Engineer: The target is adenylate kinase from Actinomycetes.

Target sequence: MNVLLIGPPGSGKGTQGERLAHRLGLEHLAAGDLLRAEVEQGTPLGREVGDLMRRGDLVPDDKIIQLVMPRVVAAAAADGYLLDGFPRSVEQAEEARKLAEDSDAAPDAVIYLDVPRDELMRRILARARTEGRADDNEETVRNRLRVFDEATKPLVEHYRERGLLHTIDADRSADEVTDAIVAALPD

Starting minibinder: NEEIERQYEELKEEAKKYVDGELNESERKEKADFAMNLMALADKDGNTEIFKKAEFVWSALSD

Structure prediction before any mutation:
């Protein structure tokens, strides 16, 4: 079973990622963790990506794909994966798809965690107060949610057009959301 | 715009700290939010270059 997970800030994506990976016996792959590990290991690729980031340069899509896809392919050949944080664009998704098809590693489902904007606002502001981040306010949080939606919309539509997208009502308890995701996945 | 440039210089320093392993989990989340705030400013200003750079840093920090 190969699953992609997408969700806005405050949707519970991190919690659901851990729960799903554990419940389904999937390898949880987070793109940021993979990048950091490669840099820490000091591989030629890790040094190249690390140097680009230190200079404030863009990391080309082909470097991100080289970093992520070997782990995706390996996990698909083993217990399957739950992938978080990649792809981030339609271009990345198309390049990754070509590699994944050659290796029988394509996603079986893409899960989108859907929470009403007002509830996302409430969750994010409540967390900011608990963590002492007094500078977060309604305007700032609303702007973050807007840019997330705009950045993510083409990718979500890409997967919807391919019949892979499952939109999950995530305005429920963590257990209810996990159960709903499992019920939506193909066997 | 001076504010966008100032925030971009700050974001570059945070990306360097991230690459060097100098950010803990709480700091990564905070700086992911900072990156998204810069995306919003860059979008409003039509600065696609800074928008894309901030978006990459956000994605690296937020998962």
């Amino acid at each position: 079973m190969n699953v992609l997970l997408i969700g806005p800030p405050g949707s519970g994506k991190g919690t659901q990622g851990e729960r799903l990976a554990h419940r389904l016996g999937l390898e949880h792959l987070a793109a940021g963790d993979l990048l950091r590990a490669e840099v820490e290991q000091g591989t030629p690729l890790g040094r190249e990506v690390g140097d680009l980031m230190r200079r404030g340069d863009l990391v080309p899509d082909d470097k991100i794909i080289q970093l992520v896809m070997p782990r995706v392919v390996a996990a698909a050949a083993a217990d399957g994966y739950l992938l978080d944080g990649f792809p981030r664009s339609v271009e990345q998704a198309e390049e990754a798809r070509k590699l994944a098809e050659d290796s029988d590693a394509a996603p079986d489902a893409v899960i989108y965690l859907d929470v009403p904007r007002d509830e996302l606002m409430r969750r994010i502001l409540a967390r900011a107060r608990t963590e002492g981040r007094a500078d977060d306010n309604e305007e700032t949080v609303r702007n973050r949610l807007r840019v997330f939606d705009e950045a993510t919309k083409p990718l979500v539509e890409h997967y919807r057009e391919r019949g892979l997208l499952h939109t999950i009502d995530a305005d429920r308890s963590a257990d209810e959301v996990t159960d709903a995701i499992v019920a939506a996945l193909p066997d | 715009n001076e504010e966008i440039e100032r925030q971009y210089e700050e974001l570059k320093e945070e990306a360097k700290k991230y690459v060097d392993g100098e950010l803990n989990e709480s700091e990564r989340k905070e700086k992911a939010d900072f990156a998204m705030n810069l995306m919003a400013l860059a979008d409003k200003d039509g600065n696609t270059e800074i928008f894309k750079k901030a978006e990459f840093v956000w994605s690296a920090l937020s998962d």

Analyst: All structures and outcomes here are computed, reflecting the predicted quality of the interface with no experimental support.

Engineer: Binder Glu30, in helix 2, only grazes target Arg133. What does Glu30 to Lys do?

Analyst: The ranking holds about level, so the starting design remains the template. Lysine also just grazes Arg133, probably too lightly for the charge reversal to matter.

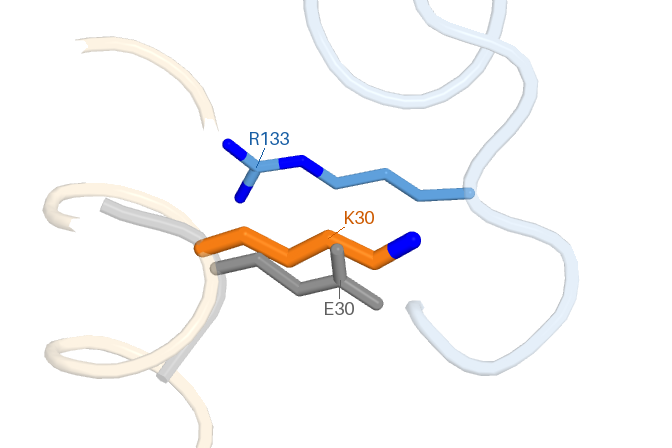
Glu30 to Lys beside target Arg133, with the old side chain gray, the new one orange and target residues blue. Each close-up shows one of several predicted models, with close polar atoms joined by dashes; the discussion ignores those that don't recur across predictions.

Engineer: Suppose Glu30 to Lys comes with Tyr18 to Ser. In helix 1, the tyrosine hydrogen-bonds to the target's Gly32 backbone and rests against its Arg36 and Met53.

Analyst: That variant ranks lower. Ser18 merely brushes target Arg36, while Lys30 leans on Arg133. Since Lys30 alone is neutral, losing the large ring is the likely cause.

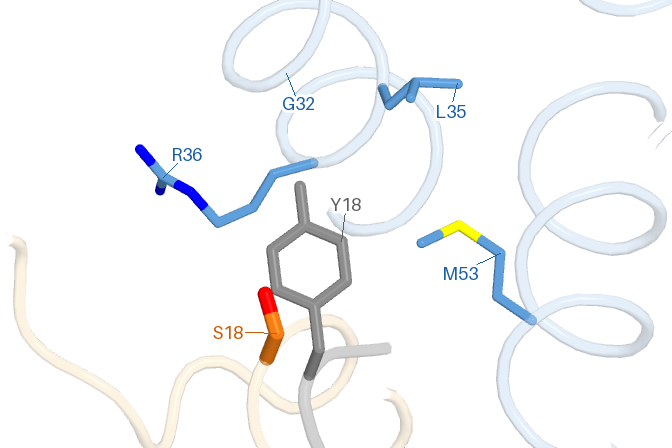
Tyr18 to Ser, with target Gly32, Leu35, Arg36 and Met53.

Engineer: What about Glu55 to Phe in helix 3? The glutamate hardly reaches target Ala151.

Analyst: Predicted affinity is essentially unchanged, and Glu55 stays. The ring lies against target Arg88 and Ala151, so added contact need not improve a design.

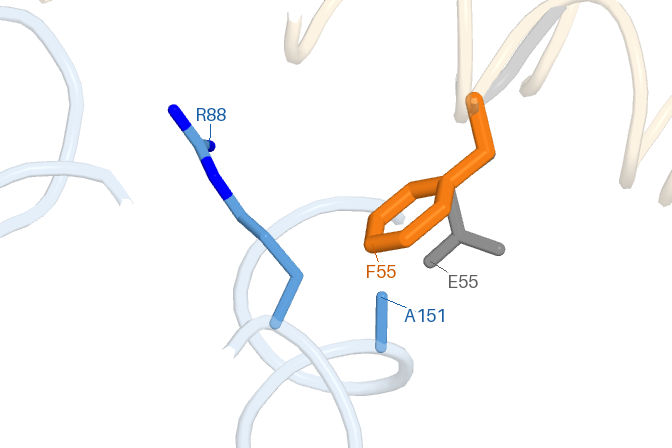
Glu55 to Phe near target Arg88 and Ala151.

Engineer: Lys16, in helix 1, lies against target Arg54. How does Lys16 to Asp fare?

Analyst: It is expected to hurt. Aspartate keeps the contact and adds a salt bridge to Arg54, and binder Asp63 gains one to target Arg88. These favorable-looking contacts do not explain the drop.

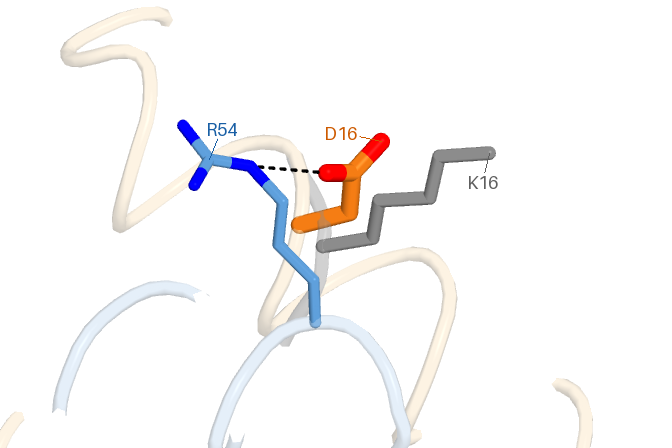
Lys16 to Asp beside target Arg54.

Engineer: Binder Met36, in helix 2, nestles against target Pro9, Arg144 and Phe148. What happens with Met36 to Tyr?

Analyst: Predicted affinity falls. Tyrosine hydrogen-bonds to the Phe148 backbone but loses Pro9. Binder Trp58 also leaves Phe148, and Tyr18 loses its bond to target Gly32. The rigid ring may fit this site poorly and shift the binder.

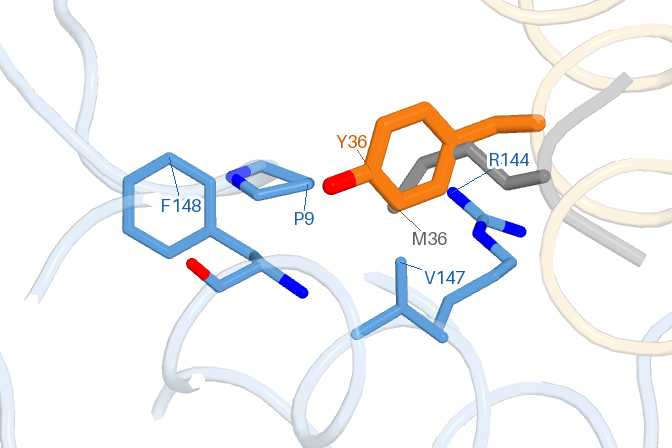
Met36 to Tyr among target Pro9, Arg144, Val147 and Phe148.

Engineer: And Phe56 to Gln? That helix 3 ring touches target Met53, Val59 and Ile64.

Analyst: This variant ranks higher and becomes the template. Glutamine hydrogen-bonds to the backbone of target Asp57 and Val59 and sits against Leu58 and Val59, while binder Ser59 gains a hydrogen bond to target Arg88. An amide probably suits this loop because it can pair with backbone groups that a phenyl ring cannot.

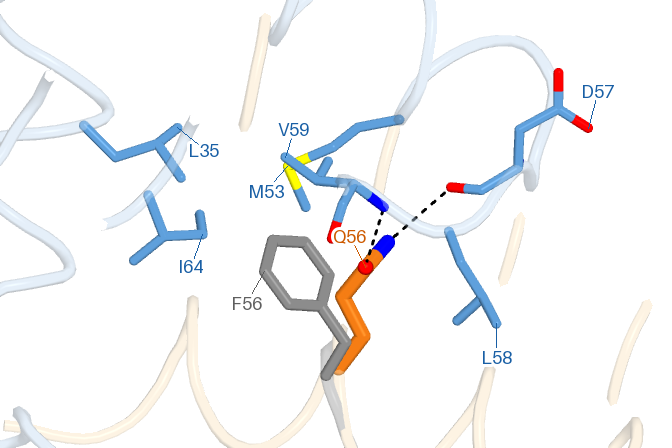
Phe56 to Gln, with target Met53, Asp57, Leu58, Val59 and Ile64.

Engineer: Ala40, in helix 2, sits against target Asn143. What does Ala40 to Gln give?

Analyst: A large fall in predicted affinity. Glutamine still touches Asn143 but adds no partner, and the backbones of binder Tyr18 and Val19 lose their hydrogen bonds to target Arg36. The longer side chain may crowd a close approach and displace the binder.

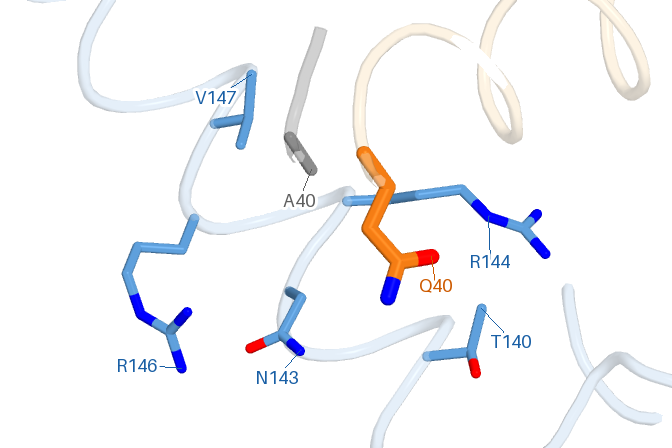
Ala40 to Gln near target Thr140, Asn143 and Val147.

Engineer: Gln56 bonds to the backbone of target Asp57 and Val59. How does Gln56 to Glu compare?

Analyst: It ranks far lower. Glutamate keeps the Val59 bond and the packing but loses the Asp57 bond. The shapes are nearly identical, so the likely problems are the added charge and the missing amide NH2, which can donate a hydrogen bond to a backbone carbonyl.

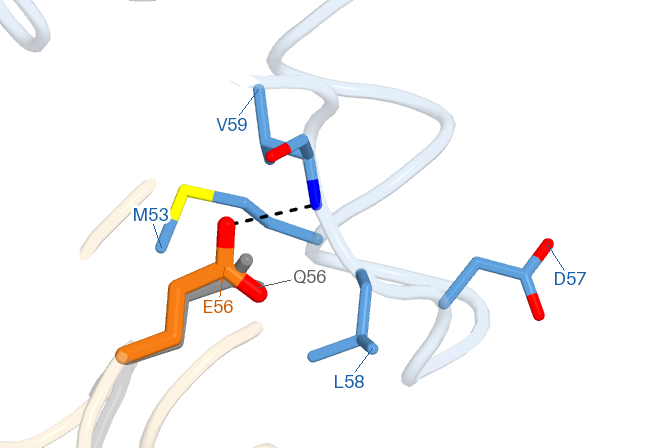
Gln56 to Glu beside target Asp57, Leu58 and Val59.

Engineer: Take Val19 to Trp with Asp63 to His. Val19 touches target Gly50, Met53 and Arg54, and its backbone bonds to Arg36. Asp63, at the binder's tail, bonds through its backbone to target Lys13 and lies near the like charge of target Asp33.

Analyst: Together they are expected to hurt badly. Trp19 spreads over target Leu35, Arg36, Val39, Met53 and Arg54, and His63 meets target Ala30 and Gly85. Binder Tyr18 loses Leu35 and Met53, suggesting that tryptophan crowds its neighbor, though neither substitution is tested alone.

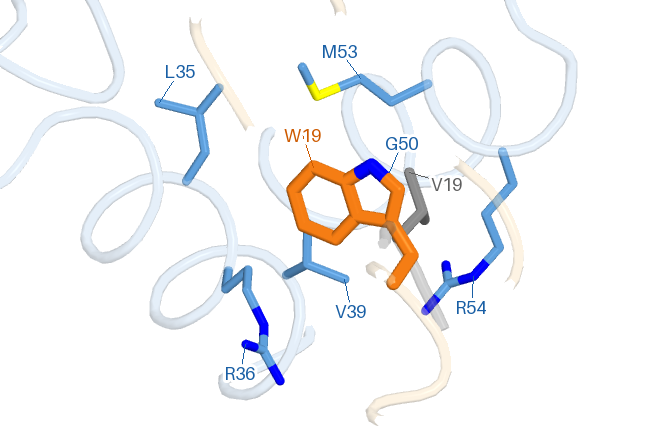
Val19 to Trp among target Leu35, Arg36, Val39, Met53 and Arg54.

Engineer: In helix 2, binder Arg28 forms a salt bridge with target Asp33, and the binder's own Asp33 pairs with target Arg133 and Arg144. What about Arg28 to Pro plus Asp33 to Asn?

Analyst: The variant ranks far lower, and the prediction cannot place it reliably on the target. Proline may disrupt the helix, and asparagine lacks the charge that pairs with the arginines. Either or both could be responsible.

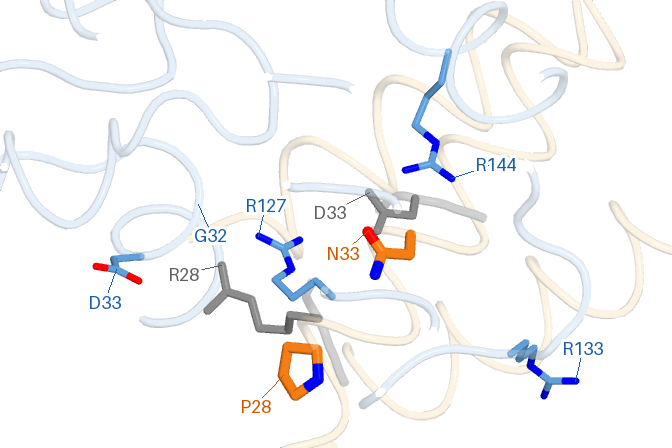
Binder Arg28 to Pro and Asp33 to Asn, with target Asp33, Arg133 and Arg144.

Engineer: Ala60, in helix 3, just skims target Gly32 and Met53, and Asp63 still sits by target Lys13 and Asp33. What about Ala60 to Phe with Asp63 to Ser?

Analyst: Predicted affinity rises sharply, and both join Gln56 in the template. Phe60 contacts target Ala31, Gly32, Leu35, Met53 and Ile64. Ser63 hydrogen-bonds to the backbone of target Gly32 and Asp33 and touches Asp84. The ring plausibly fills a hydrophobic hollow while serine removes a negative charge from acidic surroundings, but their shares cannot be separated here.

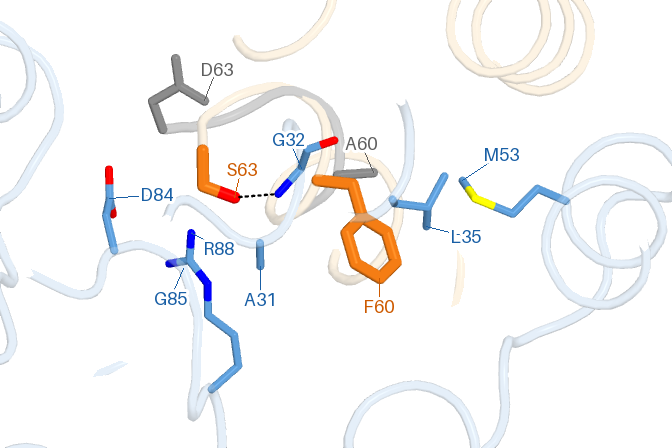
Ala60 to Phe and Asp63 to Ser, with target Ala31, Gly32, Leu35, Met53 and Asp84.

Engineer: Binder Met36 still touches target Pro9, Arg144 and Phe148. How does Met36 to Leu do?

Analyst: It roughly ties with the template, which keeps methionine. Leucine rests on target Arg144 and Val147, so the site seems to accept another aliphatic side chain more readily than tyrosine.

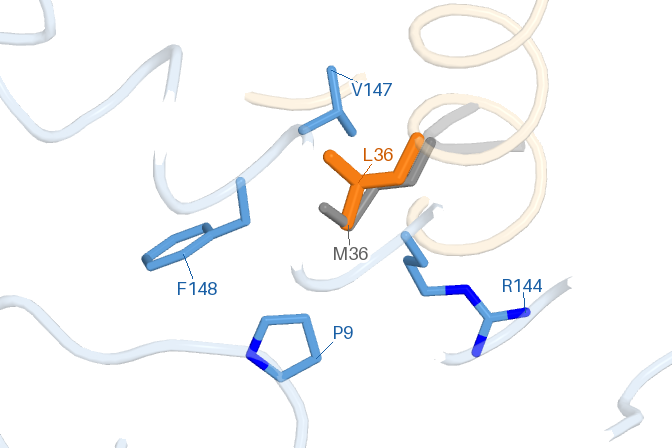
Met36 to Leu among target Pro9, Arg144, Val147 and Phe148.

Engineer: Next door, Asn37 touches and hydrogen-bonds to target Arg144. What does Asn37 to Asp change?

Analyst: Little in the ranking, so Asn37 stays. Aspartate forms a salt bridge with Arg144 but also lies near target Asp136, and the attraction and repulsion may cancel.

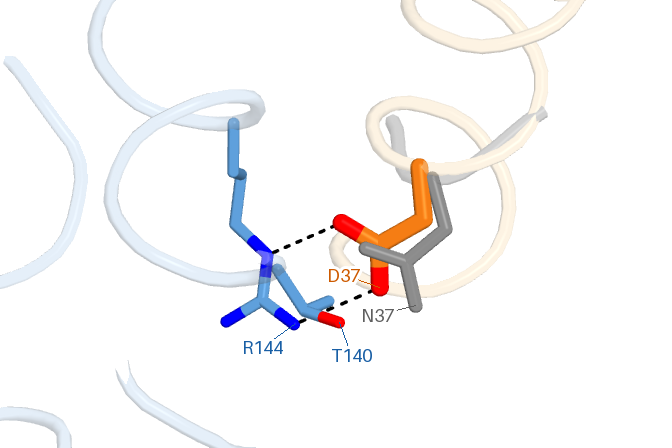
Asn37 to Asp near target Thr140 and Arg144.

Engineer: Consider Trp58 to Leu with Ser63 to Asp. Trp58, in helix 3, leans on target Phe148, while Ser63 engages target Gly32, Asp33 and Asp84.

Analyst: Predicted affinity falls steeply. Leu58 still reaches Phe148, and Asp63 bonds to the backbone of target Ala31 and Gly32 but brings its charge close to Asp84. Repulsion there would fit the earlier gain with serine, although the smaller side chain at 58 may also cost something.

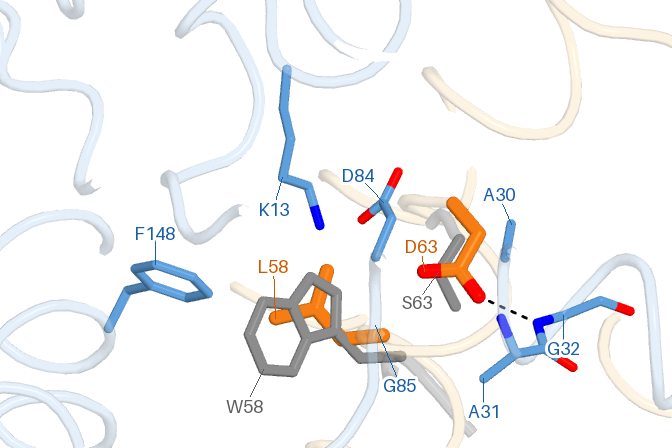
Trp58 to Leu and Ser63 to Asp, with target Ala31, Gly32, Asp84 and Phe148.

Engineer: Tyr18 now lies against target Gly32, Leu35, Arg36 and Met53, still bonded to the Gly32 backbone. What about Tyr18 to Phe?

Analyst: The two rank about equally, and tyrosine is kept. Phenylalanine loses the Gly32 bond but stays against Gly32 and Arg36, and its backbone bonds to Arg36. Set beside the serine result, this suggests that the ring matters more than the hydroxyl.

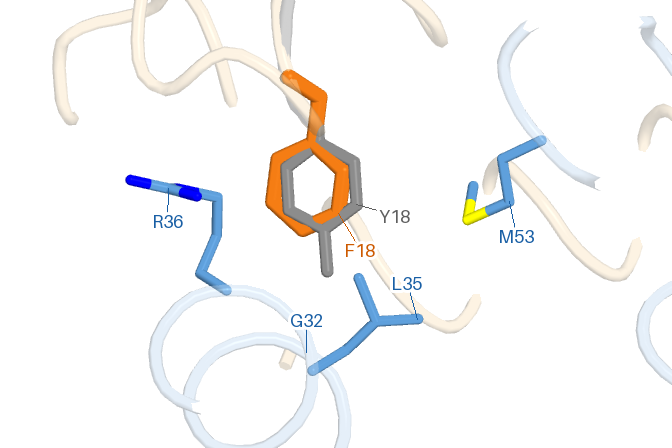
Tyr18 to Phe, with target Gly32, Leu35, Arg36 and Met53.

Engineer: Asp20, in helix 1, makes a salt bridge with target Arg54. How does Asp20 to Glu fare?

Analyst: It is expected neither to help nor to hurt, and is not carried forward. The salt bridge persists, so this spot apparently accommodates the extra length.

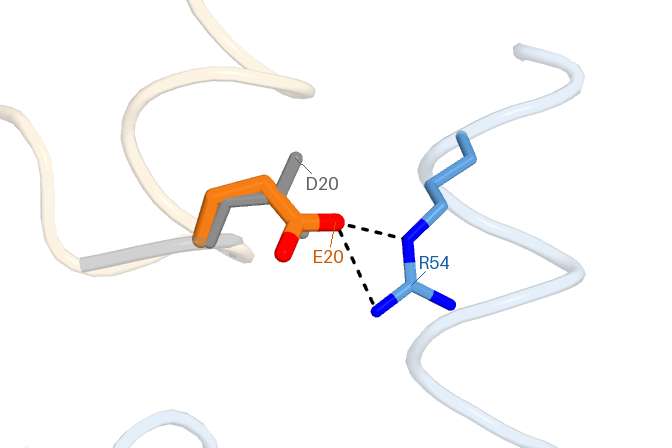
Asp20 to Glu beside target Arg54.

Engineer: Lys29, in helix 2, has no lasting contact with the target. What does Lys29 to Glu do?

Analyst: Predicted affinity stays about the same, and the template stands. Glutamate gains a salt bridge with target Arg127, perhaps worth little because water competes for both charges.

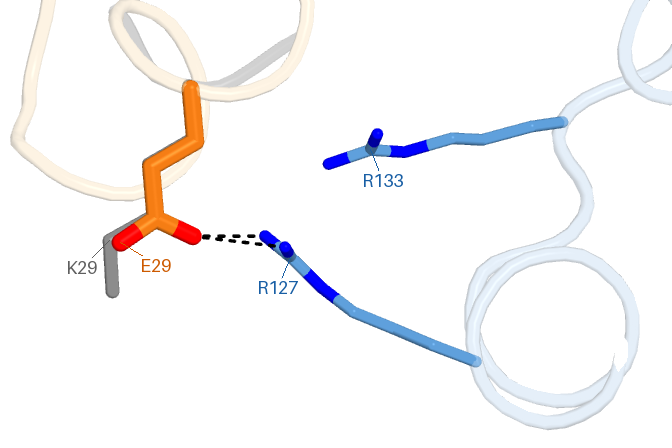
Lys29 to Glu near target Arg127 and Arg133.

Engineer: Which design comes out best overall?

Analyst: The one carrying Phe56 to Gln, Ala60 to Phe and Asp63 to Ser. It ranks far higher than the start, and its interface is predicted with confidence.

Final sequence: NEEIERQYEELKEEAKKYVDGELNESERKEKADFAMNLMALADKDGNTEIFKKAEQVWSFLSS

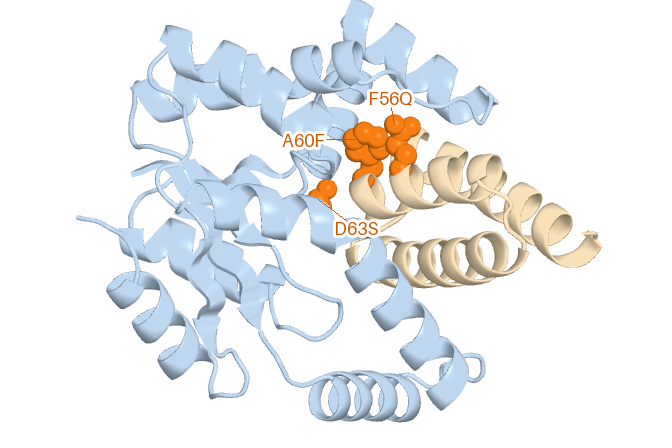
The final complex, with the target pale blue, the binder pale orange and the side chains that differ from the start as orange spheres.

Engineer: So what does this target want from a binder?

Analyst: In helix 3 and the tail, the predictions favor a neutral amide at 56 to pair with the backbone of target Asp57 and Val59. They also favor, as a pair, a large hydrophobic ring at 60 against target Leu35, Met53 and Ile64, and a small, uncharged polar residue at 63 near target Asp33 and Asp84.

Elsewhere on the binder, they favor an aromatic ring at 18, methionine or leucine at 36, and a small residue at 40. Keeping binder Val19, Arg28, Asp33 and Trp58 looks prudent, though the evidence for each comes only from paired substitutions.

They disfavor aspartate at 16, serine at 18, tyrosine at 36, glutamine at 40 and glutamate at 56, and less certainly bulk at 19, proline in helix 2 and an acid at 63. New salt bridges from 16, 29 and 37 bring no predicted gain. The improvements instead accompany hydrogen bonds to the target's backbone and the filling of its hydrophobic hollow.